Swapping residues in a minibinder against a Flavobacteriaceae outer membrane efflux protein

The target is an outer membrane efflux protein from Flavobacteriaceae, possibly just one domain of it: MPTLSGYLNGGYLGFSNEFSFLDSDQNWSGFSSFGISLNLPIFSSGMRSAATQRARINLEKAKDALTETEQQLKLQIASAKSDYQFAIEDYENKKQNLNLAERIEKKNQIKFSEGIASSFELRQAQTQLYTAQQEFLQSMLDVINKKATLETVLNTINN

The starting binder is: DEFLKEIFKPARRFLRQLKKEMDRNDDDDDDDDEQRRHVERNLRLAKKVMKKLKKLYKKEKRKQ

Predicted complex (target, then binder):
């Protein structure tokens, strides 16, 4: 019989934290997480023990599901972060490729004006330049998209 | 975040360059439709990049 008052004090501590919200500290977050579990009935017999054990089993199942969800979310964050970092590296590579294509096109323009390169050779260099421009612009879009995806995943955690 | 600000200047400069190329090609005696298509495609991509960057920058400013 003395052990029954221990369970009631646990329940009352939860309610006391509700009423002490006005202290405006981290207790607010703890209370929000705990509010549903205070409905456990208190009985004086072995039927209370069976109901309590059923509630504990359901709580363990919920904790396991939450843990699996947390691990999946951590993998999503790591994947989104890796994708963002790769997009940045691809942007730098495409920037270097564009600089090279610009130099090649400029050299072929000079050769064409001097009669050394044909108009076909100049046109090929220009086509390669426009392709490098397209890839560079696409790499910029990829960085922007990967950053937006990462922030969405991070907001899921913080919210 | 800081990296997105680094992209903003090159993207704006590139957009201006492509607009200048597009205007010059329009004034020319149109000799190559293929080159015009490449410039137009790249100009659309550059506009899309600038639109997305401005949207993200505006969103970041509201968070601060």
């Amino acid at each position: 019989m003395p052990t029954l008052s221990g369970y009631l004090n646990g329940g009352y501590l939860g309610f006391s934290n509700e009423f002490s919200f006005l202290d405006s500290d981290q207790n607010w977050s703890g209370f929000s997480s705990f509010g549903i579990s205070l409905n456990l009935p208190i009985f004086s017999s072995g039927m209370r023990s069976a109901a309590t054990q059923r509630a504990r089993i359901n709580l363990e199942k919920a904790k396991d599901a939450l843990t699996e969800t947390e691990q999946q979310l951590k993998l999503q964050i790591a994947s989104a972060k890796s994708d963002y970092q790769f997009a940045i590296e691809d942007y730098e590579n495409k920037k270097q490729n564009l600089n090279l294509a610009e130099r090649i096109e400029k050299k072929n323009q000079i050769k064409f004006s001097e009669g050394i390169a044909s108009s076909f050779e100049l046109r090929q260099a220009q086509t390669q330049l426009y392709t490098a421009q397209q890839e560079f612009l696409q790499s910029m879009l990829d960085v922007i998209n990967k950053k937006a995806t990462l922030e969405t995943v991070l907001n899921t955690i913080n919210n | 975040d800081e990296f997105l600000k680094e992209i903003f200047k090159p993207a704006r400069r590139f957009l201006r360059q492509l607009k200048k190329e597009m205007d010059r090609n329009d004034d020319d005696d149109d000799d190559d439709d293929e080159q015009r298509r490449h410039v137009e495609r790249n100009l659309r991509l550059a506009k899309k990049v600038m639109k997305k960057l401005k949207k993200l920058y505006k969103k970041e400013k509201r968070k601060q």

All the structures and outcomes here come from model predictions, and none has been measured in an experiment.

1. The first variant makes three swaps in the starting binder, which is the initial parent: D1→S, P10→D and K52→A. D1 only grazes target Y84 and K147, P10 grazes target Y91 and M140, and K52 rests on target I144 while hydrogen-bonding to N145. The predicted effect is positive, and this variant becomes the parent. D10 hydrogen-bonds to target Y91, lies against F136 and forms a salt bridge with K95, as binder E6 now does too. A52 stays on I144, and S1 has no lasting contact. Replacing a helix-straining proline with an acid next to a target lysine is a plausible source of the gain, though the swaps are not tested separately.

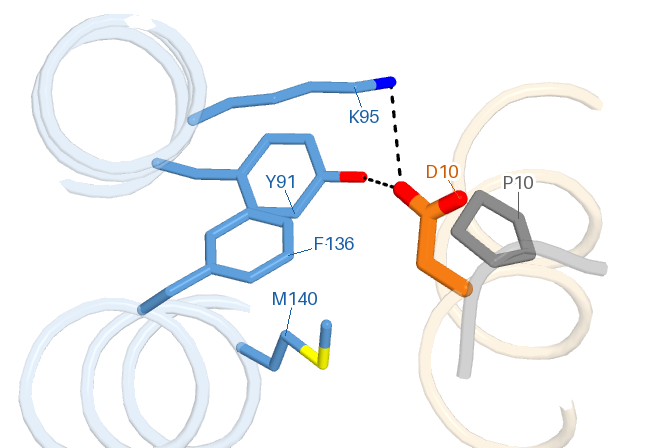
P10→D near target Y91, K95, F136 and M140, with the old side chain in gray, the new one in orange and target residues in blue. Here and below, any dashes link polar atoms that lie close in one sampled model; the text goes by what most predictions agree on, which may be fewer bonds.

2. Next come E6→D, N42→T and K59→Y. In the parent, E6 pairs with target K95 close to the like-charged E92, and K59 hydrogen-bonds to target T152. N42 hydrogen-bonds to target Q133 and the backbone of Y130, and touches Q134 and L137. This variant ranks lower. D6 loses the salt bridge, T42 only brushes Q134 and L137, and Y59 leans on target E151. Each swap gives up a polar interaction, so any of them could be responsible.

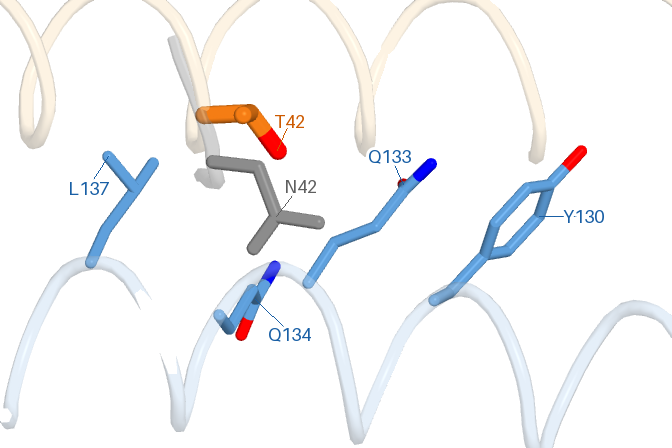
N42→T beside target Y130, Q133, Q134 and L137.

3. N42→L, on its own, replaces the second-helix asparagine that bonds to target Y130 and Q133. It comes out behind in the prediction. Leucine fits against Q133, Q134 and L137 but its side chain cannot hydrogen-bond, and the neighboring binder R41 loses its hold on Q134. The two residues are similar in size, which suggests that the amide is what matters.

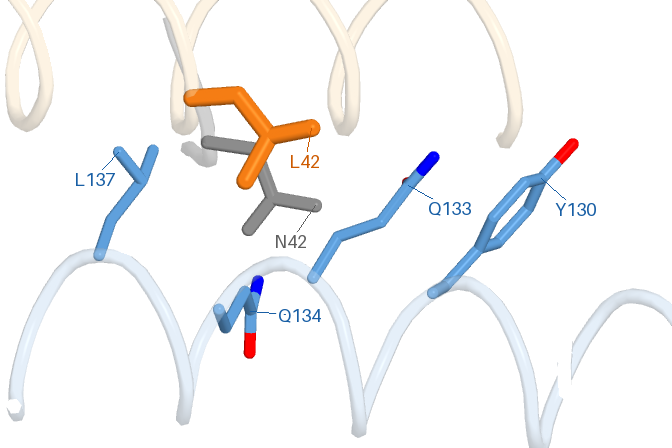
N42→L with target Y130, Q133, Q134 and L137.

4. This variant combines K48→Q, A52→V and K59→Y. K48 lies along target L141, A52 sits on I144, and K59 bonds to T152. The predicted effect is negative. Q48 hardly reaches L141, V52 keeps I144, and Y59 has no stable partner, while binder L56 slips off target K147 and A148. A looser end of the second helix may be the cause, but no single swap can be blamed.

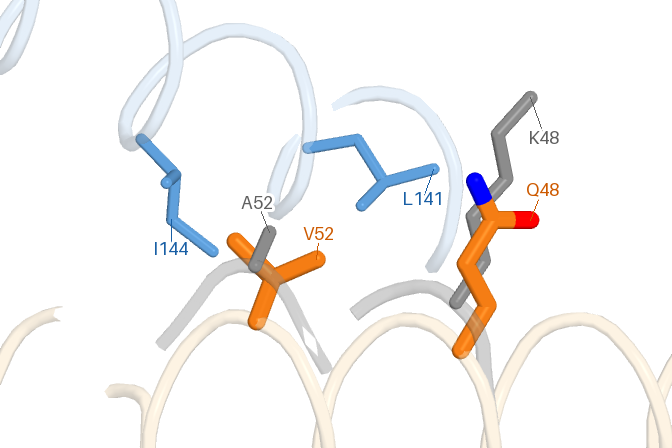
A52→V and K48→Q next to target L141 and I144.

5. R24→E reverses a charge on the first helix, at a residue with no persistent contact to the target. The ranking is essentially unchanged and the parent stays. E24 makes no contact either, so the charge here probably matters little to the interface.

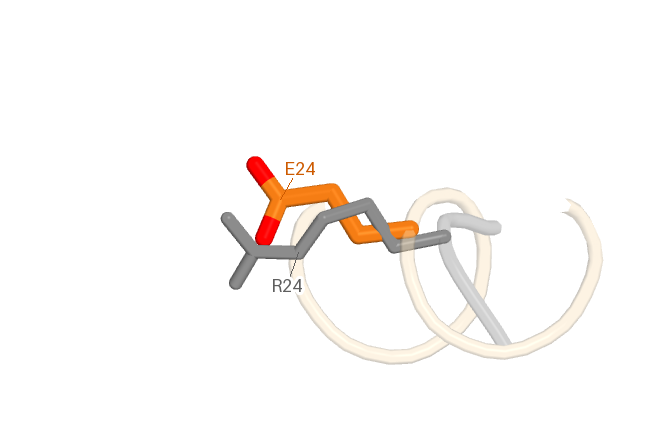
R24→E, with no target residue close enough to draw.

6. Here the swaps are D32→W, V49→E and K63→H. Loop residue D32 lightly touches target R123, K63 lightly touches target N155, and V49 nestles against target M140 and L141. The variant ranks far lower. The prediction cannot place it reliably on the target, so there are no new contacts to read. My main suspect is V49→E, because burying a carboxylate against hydrophobic side chains is costly, although the other two swaps may contribute.

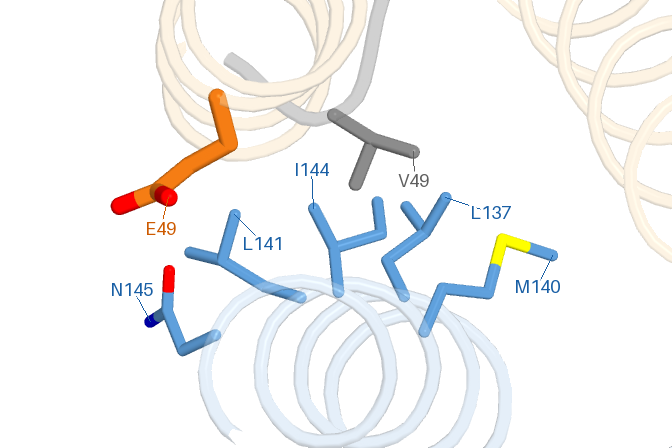
V49→E, with the variant overlaid on the parent's pose, near target L137, M140, L141, I144 and N145.

7. I7→P, D10→W and E60→G go in together. I7 sits among target Y91, M140 and V143, D10 bonds to Y91 and K95 beside F136, and E60 is near the like-charged target E151. In the prediction, this one comes out behind. P7 keeps only a slight touch on M140, and G60 contacts nothing. W10 spreads over K95, L98, F136 and M140 but gives up the hydrogen bond and salt bridge. Those losses could explain the drop, as could putting proline and glycine into helices.

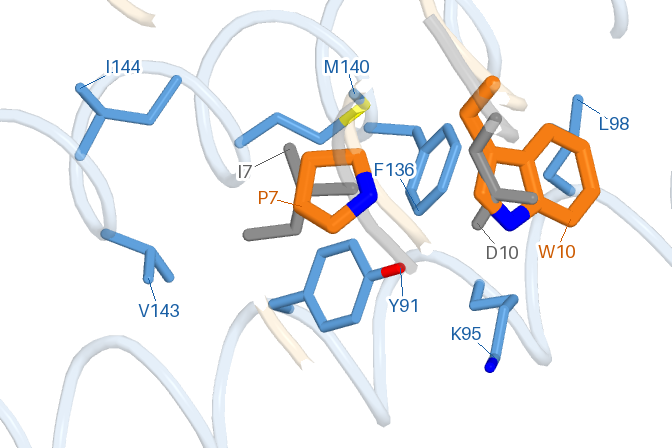
D10→W and I7→P against target Y91, K95, L98, F136, M140 and V143.

8. The next set is F3→L, H38→F and A52→M. F3 covers target I88, Y91 and V143, H38 rests on Y130, and A52 on I144. The predicted effect is neutral, so none is kept. L3 holds I88 and Y91 but not V143, F38 touches T127 as well as Y130, and M52 remains on I144. These positions seem to tolerate other hydrophobic side chains, unless small gains and losses are cancelling.

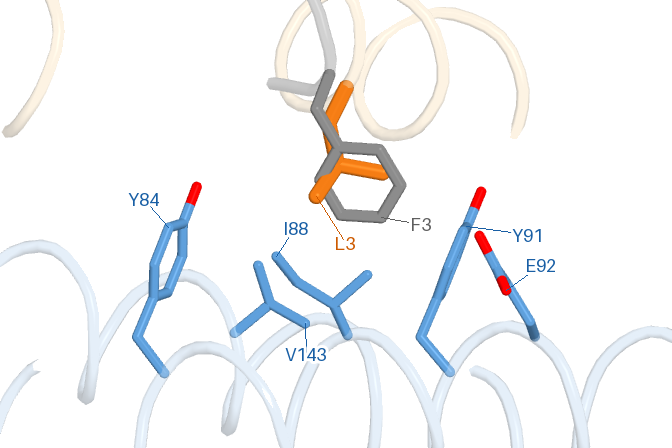
F3→L near target Y84, I88, Y91 and V143.

9. F14→L changes a first-helix residue that lies against target L98, Q133, F136 and L137. The variant comes out ahead in the prediction and becomes the parent. L14 keeps the three hydrophobic partners and lets go of Q133. Around it, binder A11 meets target M140, binder R13 forms a salt bridge with target E102, and target L137 trades contact with binder N42 for V49. A side chain less bulky than the rigid ring may let both helices settle more comfortably.

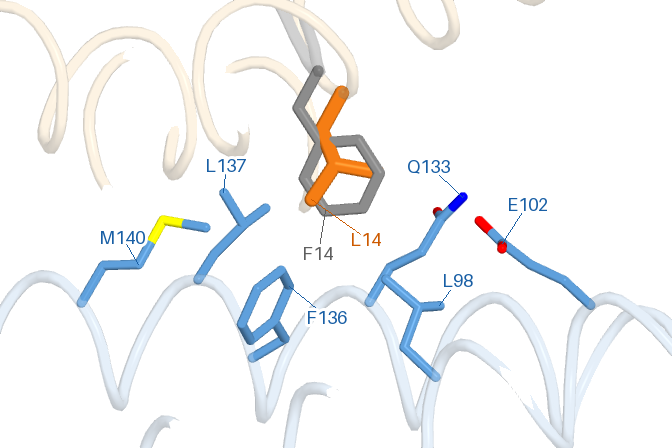
F14→L among target L98, E102, Q133, F136, L137 and M140.

10. V49→M lengthens a residue that now touches target L137, M140 and L141. It ranks lower than the parent. M49 keeps M140 and L141 and reaches I144 instead of L137. On the first helix, binder F3, L4 and L14 lose target V143, K147 and F136, respectively. The longer side chain probably nudges the binder out of position, so being hydrophobic is not enough here.

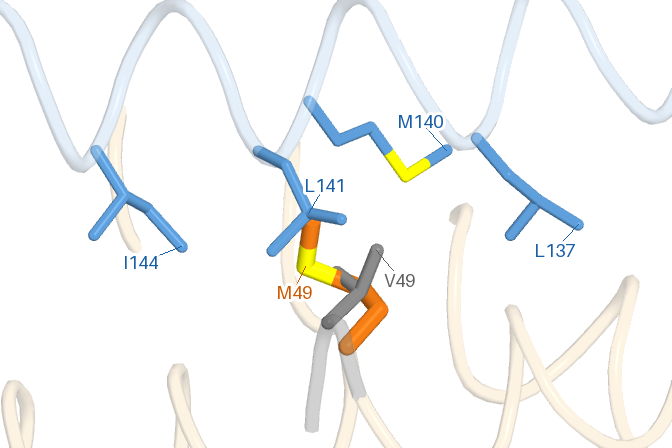
V49→M with target L137, M140, L141 and I144.

11. This variant carries L18→A, L53→M and K63→A. L18 skims target Q133 and L137, L53 rests on I144, and K63 skims E151 and N155. It comes out level with the parent, which stays. Neither alanine touches the target consistently, and M53 takes over on I144. The trimmed side chains were likely contributing little.

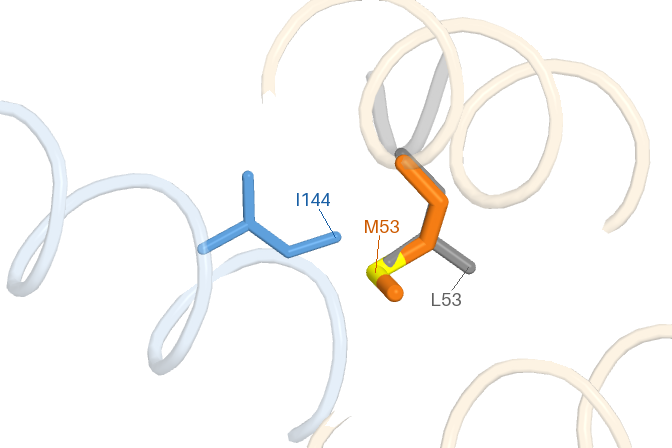
L53→M beside target I144.

12. Now consider F3→M, L18→R and R41→I. F3 contacts target I88, Y91 and V143, L18 is marginally in touch with Q133 and L137, and R41 lies along target Q134 and hydrogen-bonds to it. The predicted effect is negative. M3 drops V143, R18 gains a hydrogen bond to Q133, and I41 touches Q134 without bonding. The V143 contact also disappears in the neutral variants 8 and 11, so the lost R41 bond or the new charge at 18 looks more suspect, though neither is isolated.

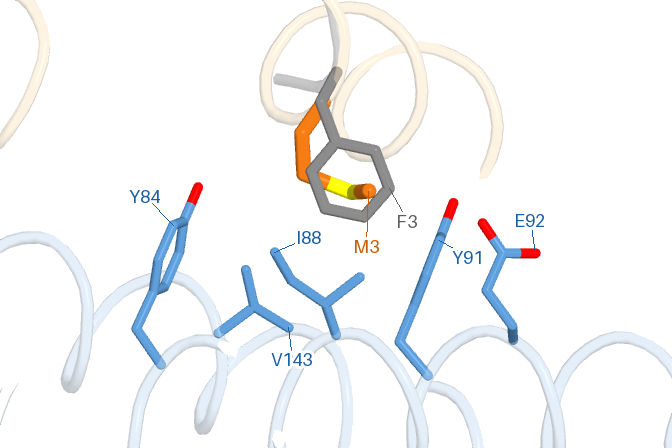
F3→M near target Y84, I88, Y91 and V143.

13. Q35→V alters a residue early in the second helix that leans on target Y130. The variant ranks about the same and is not adopted. Valine leans on Y130 too, so this contact apparently does not need an amide.

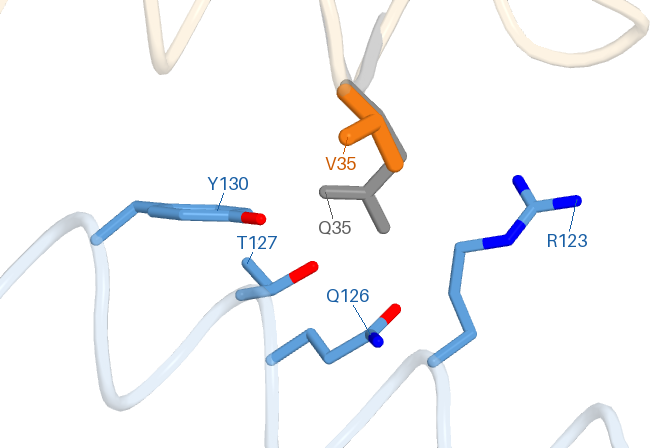
Q35→V near target R123, Q126, T127 and Y130.

14. Q35→D, N42→I and L56→M are tried together. Q35 touches target Y130, N42 hydrogen-bonds to the Y130 backbone and Q133, and L56 lies over target I144, K147 and A148. The combination comes out behind in the prediction. D35 forms a salt bridge with target R123, and M56 keeps the leucine's partners. I42 touches Y130, Q133 and Q134 without hydrogen bonds, which, given variant 3, is the likeliest problem.

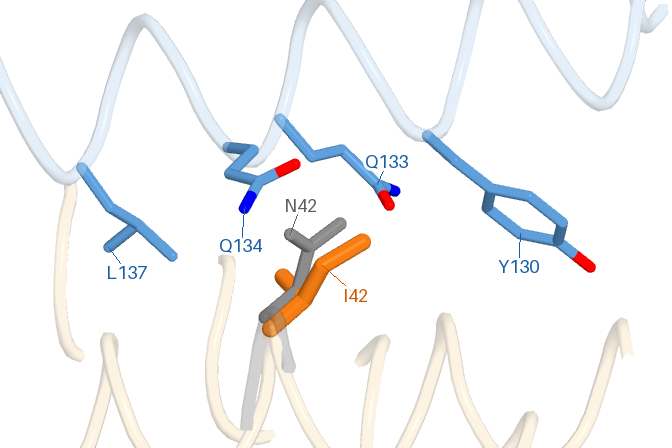
N42→I beside target Y130, Q133, Q134 and L137.

15. L45→G removes a side chain that rests against target Q134 and L137. The prediction shows no real change, and the parent keeps its leucine. G45 retains only a faint contact with L137. The contacts do not explain why this loss is tolerated.

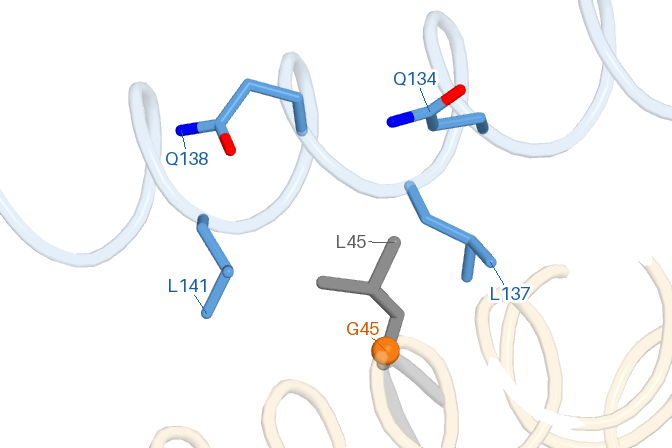
L45→G near target Q134, L137, Q138 and L141.

16. L14→M replaces the leucine sitting against target L98, F136 and L137. The two designs rank about equally, so L14 stays. Methionine keeps those partners and adds Q133, while binder A11 loses target M140. Since F14 also touched Q133, leucine's advantage over phenylalanine seems to come from being non-aromatic and adaptable, more than from avoiding Q133.

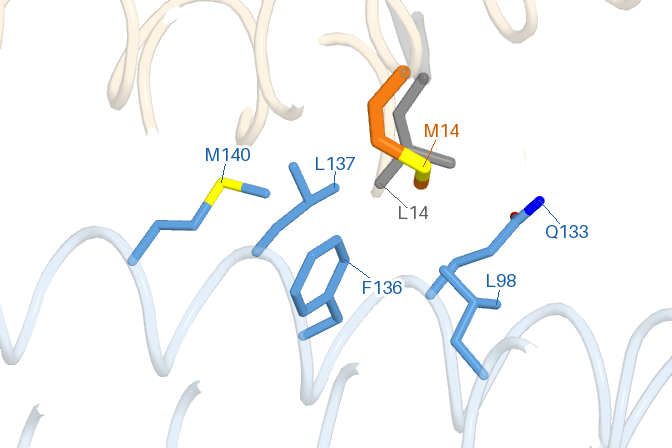
L14→M among target L98, Q133, F136, L137 and M140.

17. Q35→D is now made alone, at the glutamine that touches target Y130. Its predicted effect is negligible, and it is not carried forward. D35 rests on Y130, this time without the salt bridge to R123. That points to the other swaps as the source of the drop in variant 14.

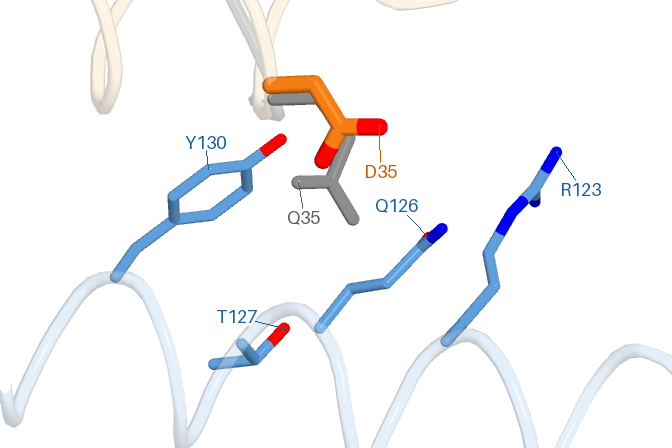
Q35→D near target R123, Q126, T127 and Y130.

18. F8→Y adds a hydroxyl to a first-helix residue that does not consistently touch the target. The variant ties with the parent, which is retained. Y8 also stays clear of the target, presumably leaving the hydroxyl with no role at the interface.

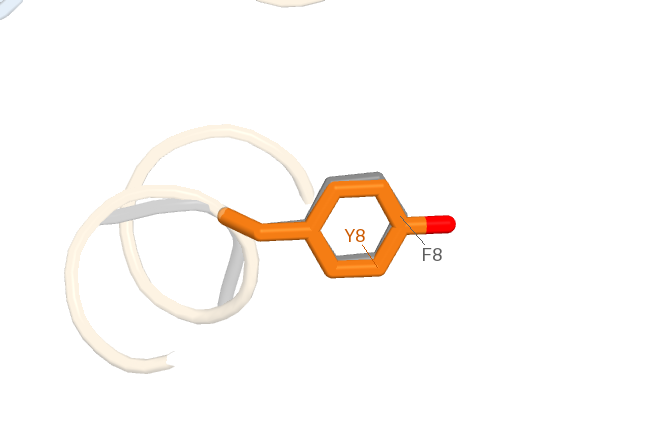
F8→Y, with no target residue within drawing distance.

19. N42→V replaces the asparagine that bonds to target Q133 and the Y130 backbone and touches Q134. It ranks lower. V42 touches only Q133, and binder R41 loses Q134, as it does with leucine at 42. Threonine, leucine, isoleucine and valine all fail to reproduce the asparagine's hydrogen bonds, the simplest explanation for why every variant carrying one falls behind.

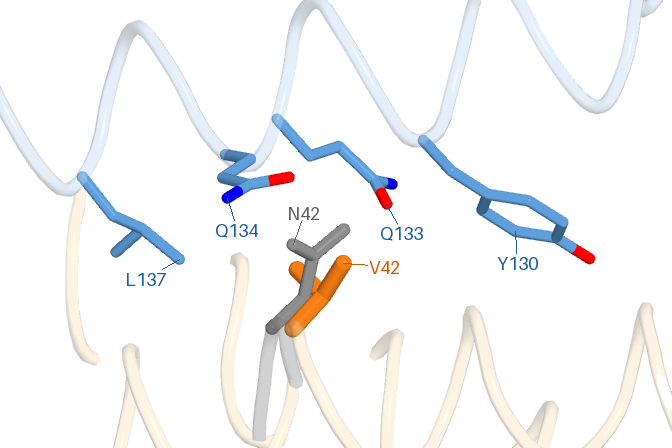
N42→V with target Y130, Q133, Q134 and L137.

The best design overall is variant 9, which carries D1→S, P10→D, F14→L and K52→A. It ranks far higher than the start, and its interface is predicted with confidence.

Its sequence is: SEFLKEIFKDARRLLRQLKKEMDRNDDDDDDDDEQRRHVERNLRLAKKVMKALKKLYKKEKRKQ

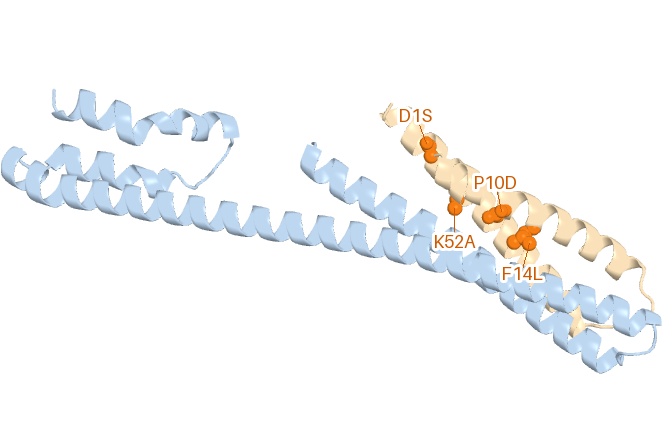
The whole final complex, with the target in pale blue, the binder in pale orange and the side chains that differ from the start as orange spheres.

For this target, the predictions favor two helices covering a hydrophobic strip, with polar anchors along its edges. On the binder's first helix, F3 and I7 cover target I88, Y91, M140 and V143, and position 14 does best with leucine or methionine against L98, F136 and L137. Acids at binder 6 and 10 pair with target K95, and binder R13 pairs with target E102, although these charges are never tested singly.

On the second helix, the clearest preferences are asparagine at 42, bonding to target Q133 and the Y130 backbone, and a compact valine at 49, against target L137, M140 and L141. Binder R41 adds a bond to target Q134, and binder A52, L53 and L56 cover target I144. Binder positions 8, 24, 35 and 45 tolerate the swaps tried.

The predictions argue against hydrophobic replacements for N42, a longer side chain at 49 and phenylalanine at 14. On weaker evidence from combined swaps, they also disfavor a charge at 49, proline at 7 and tyrosine at 59.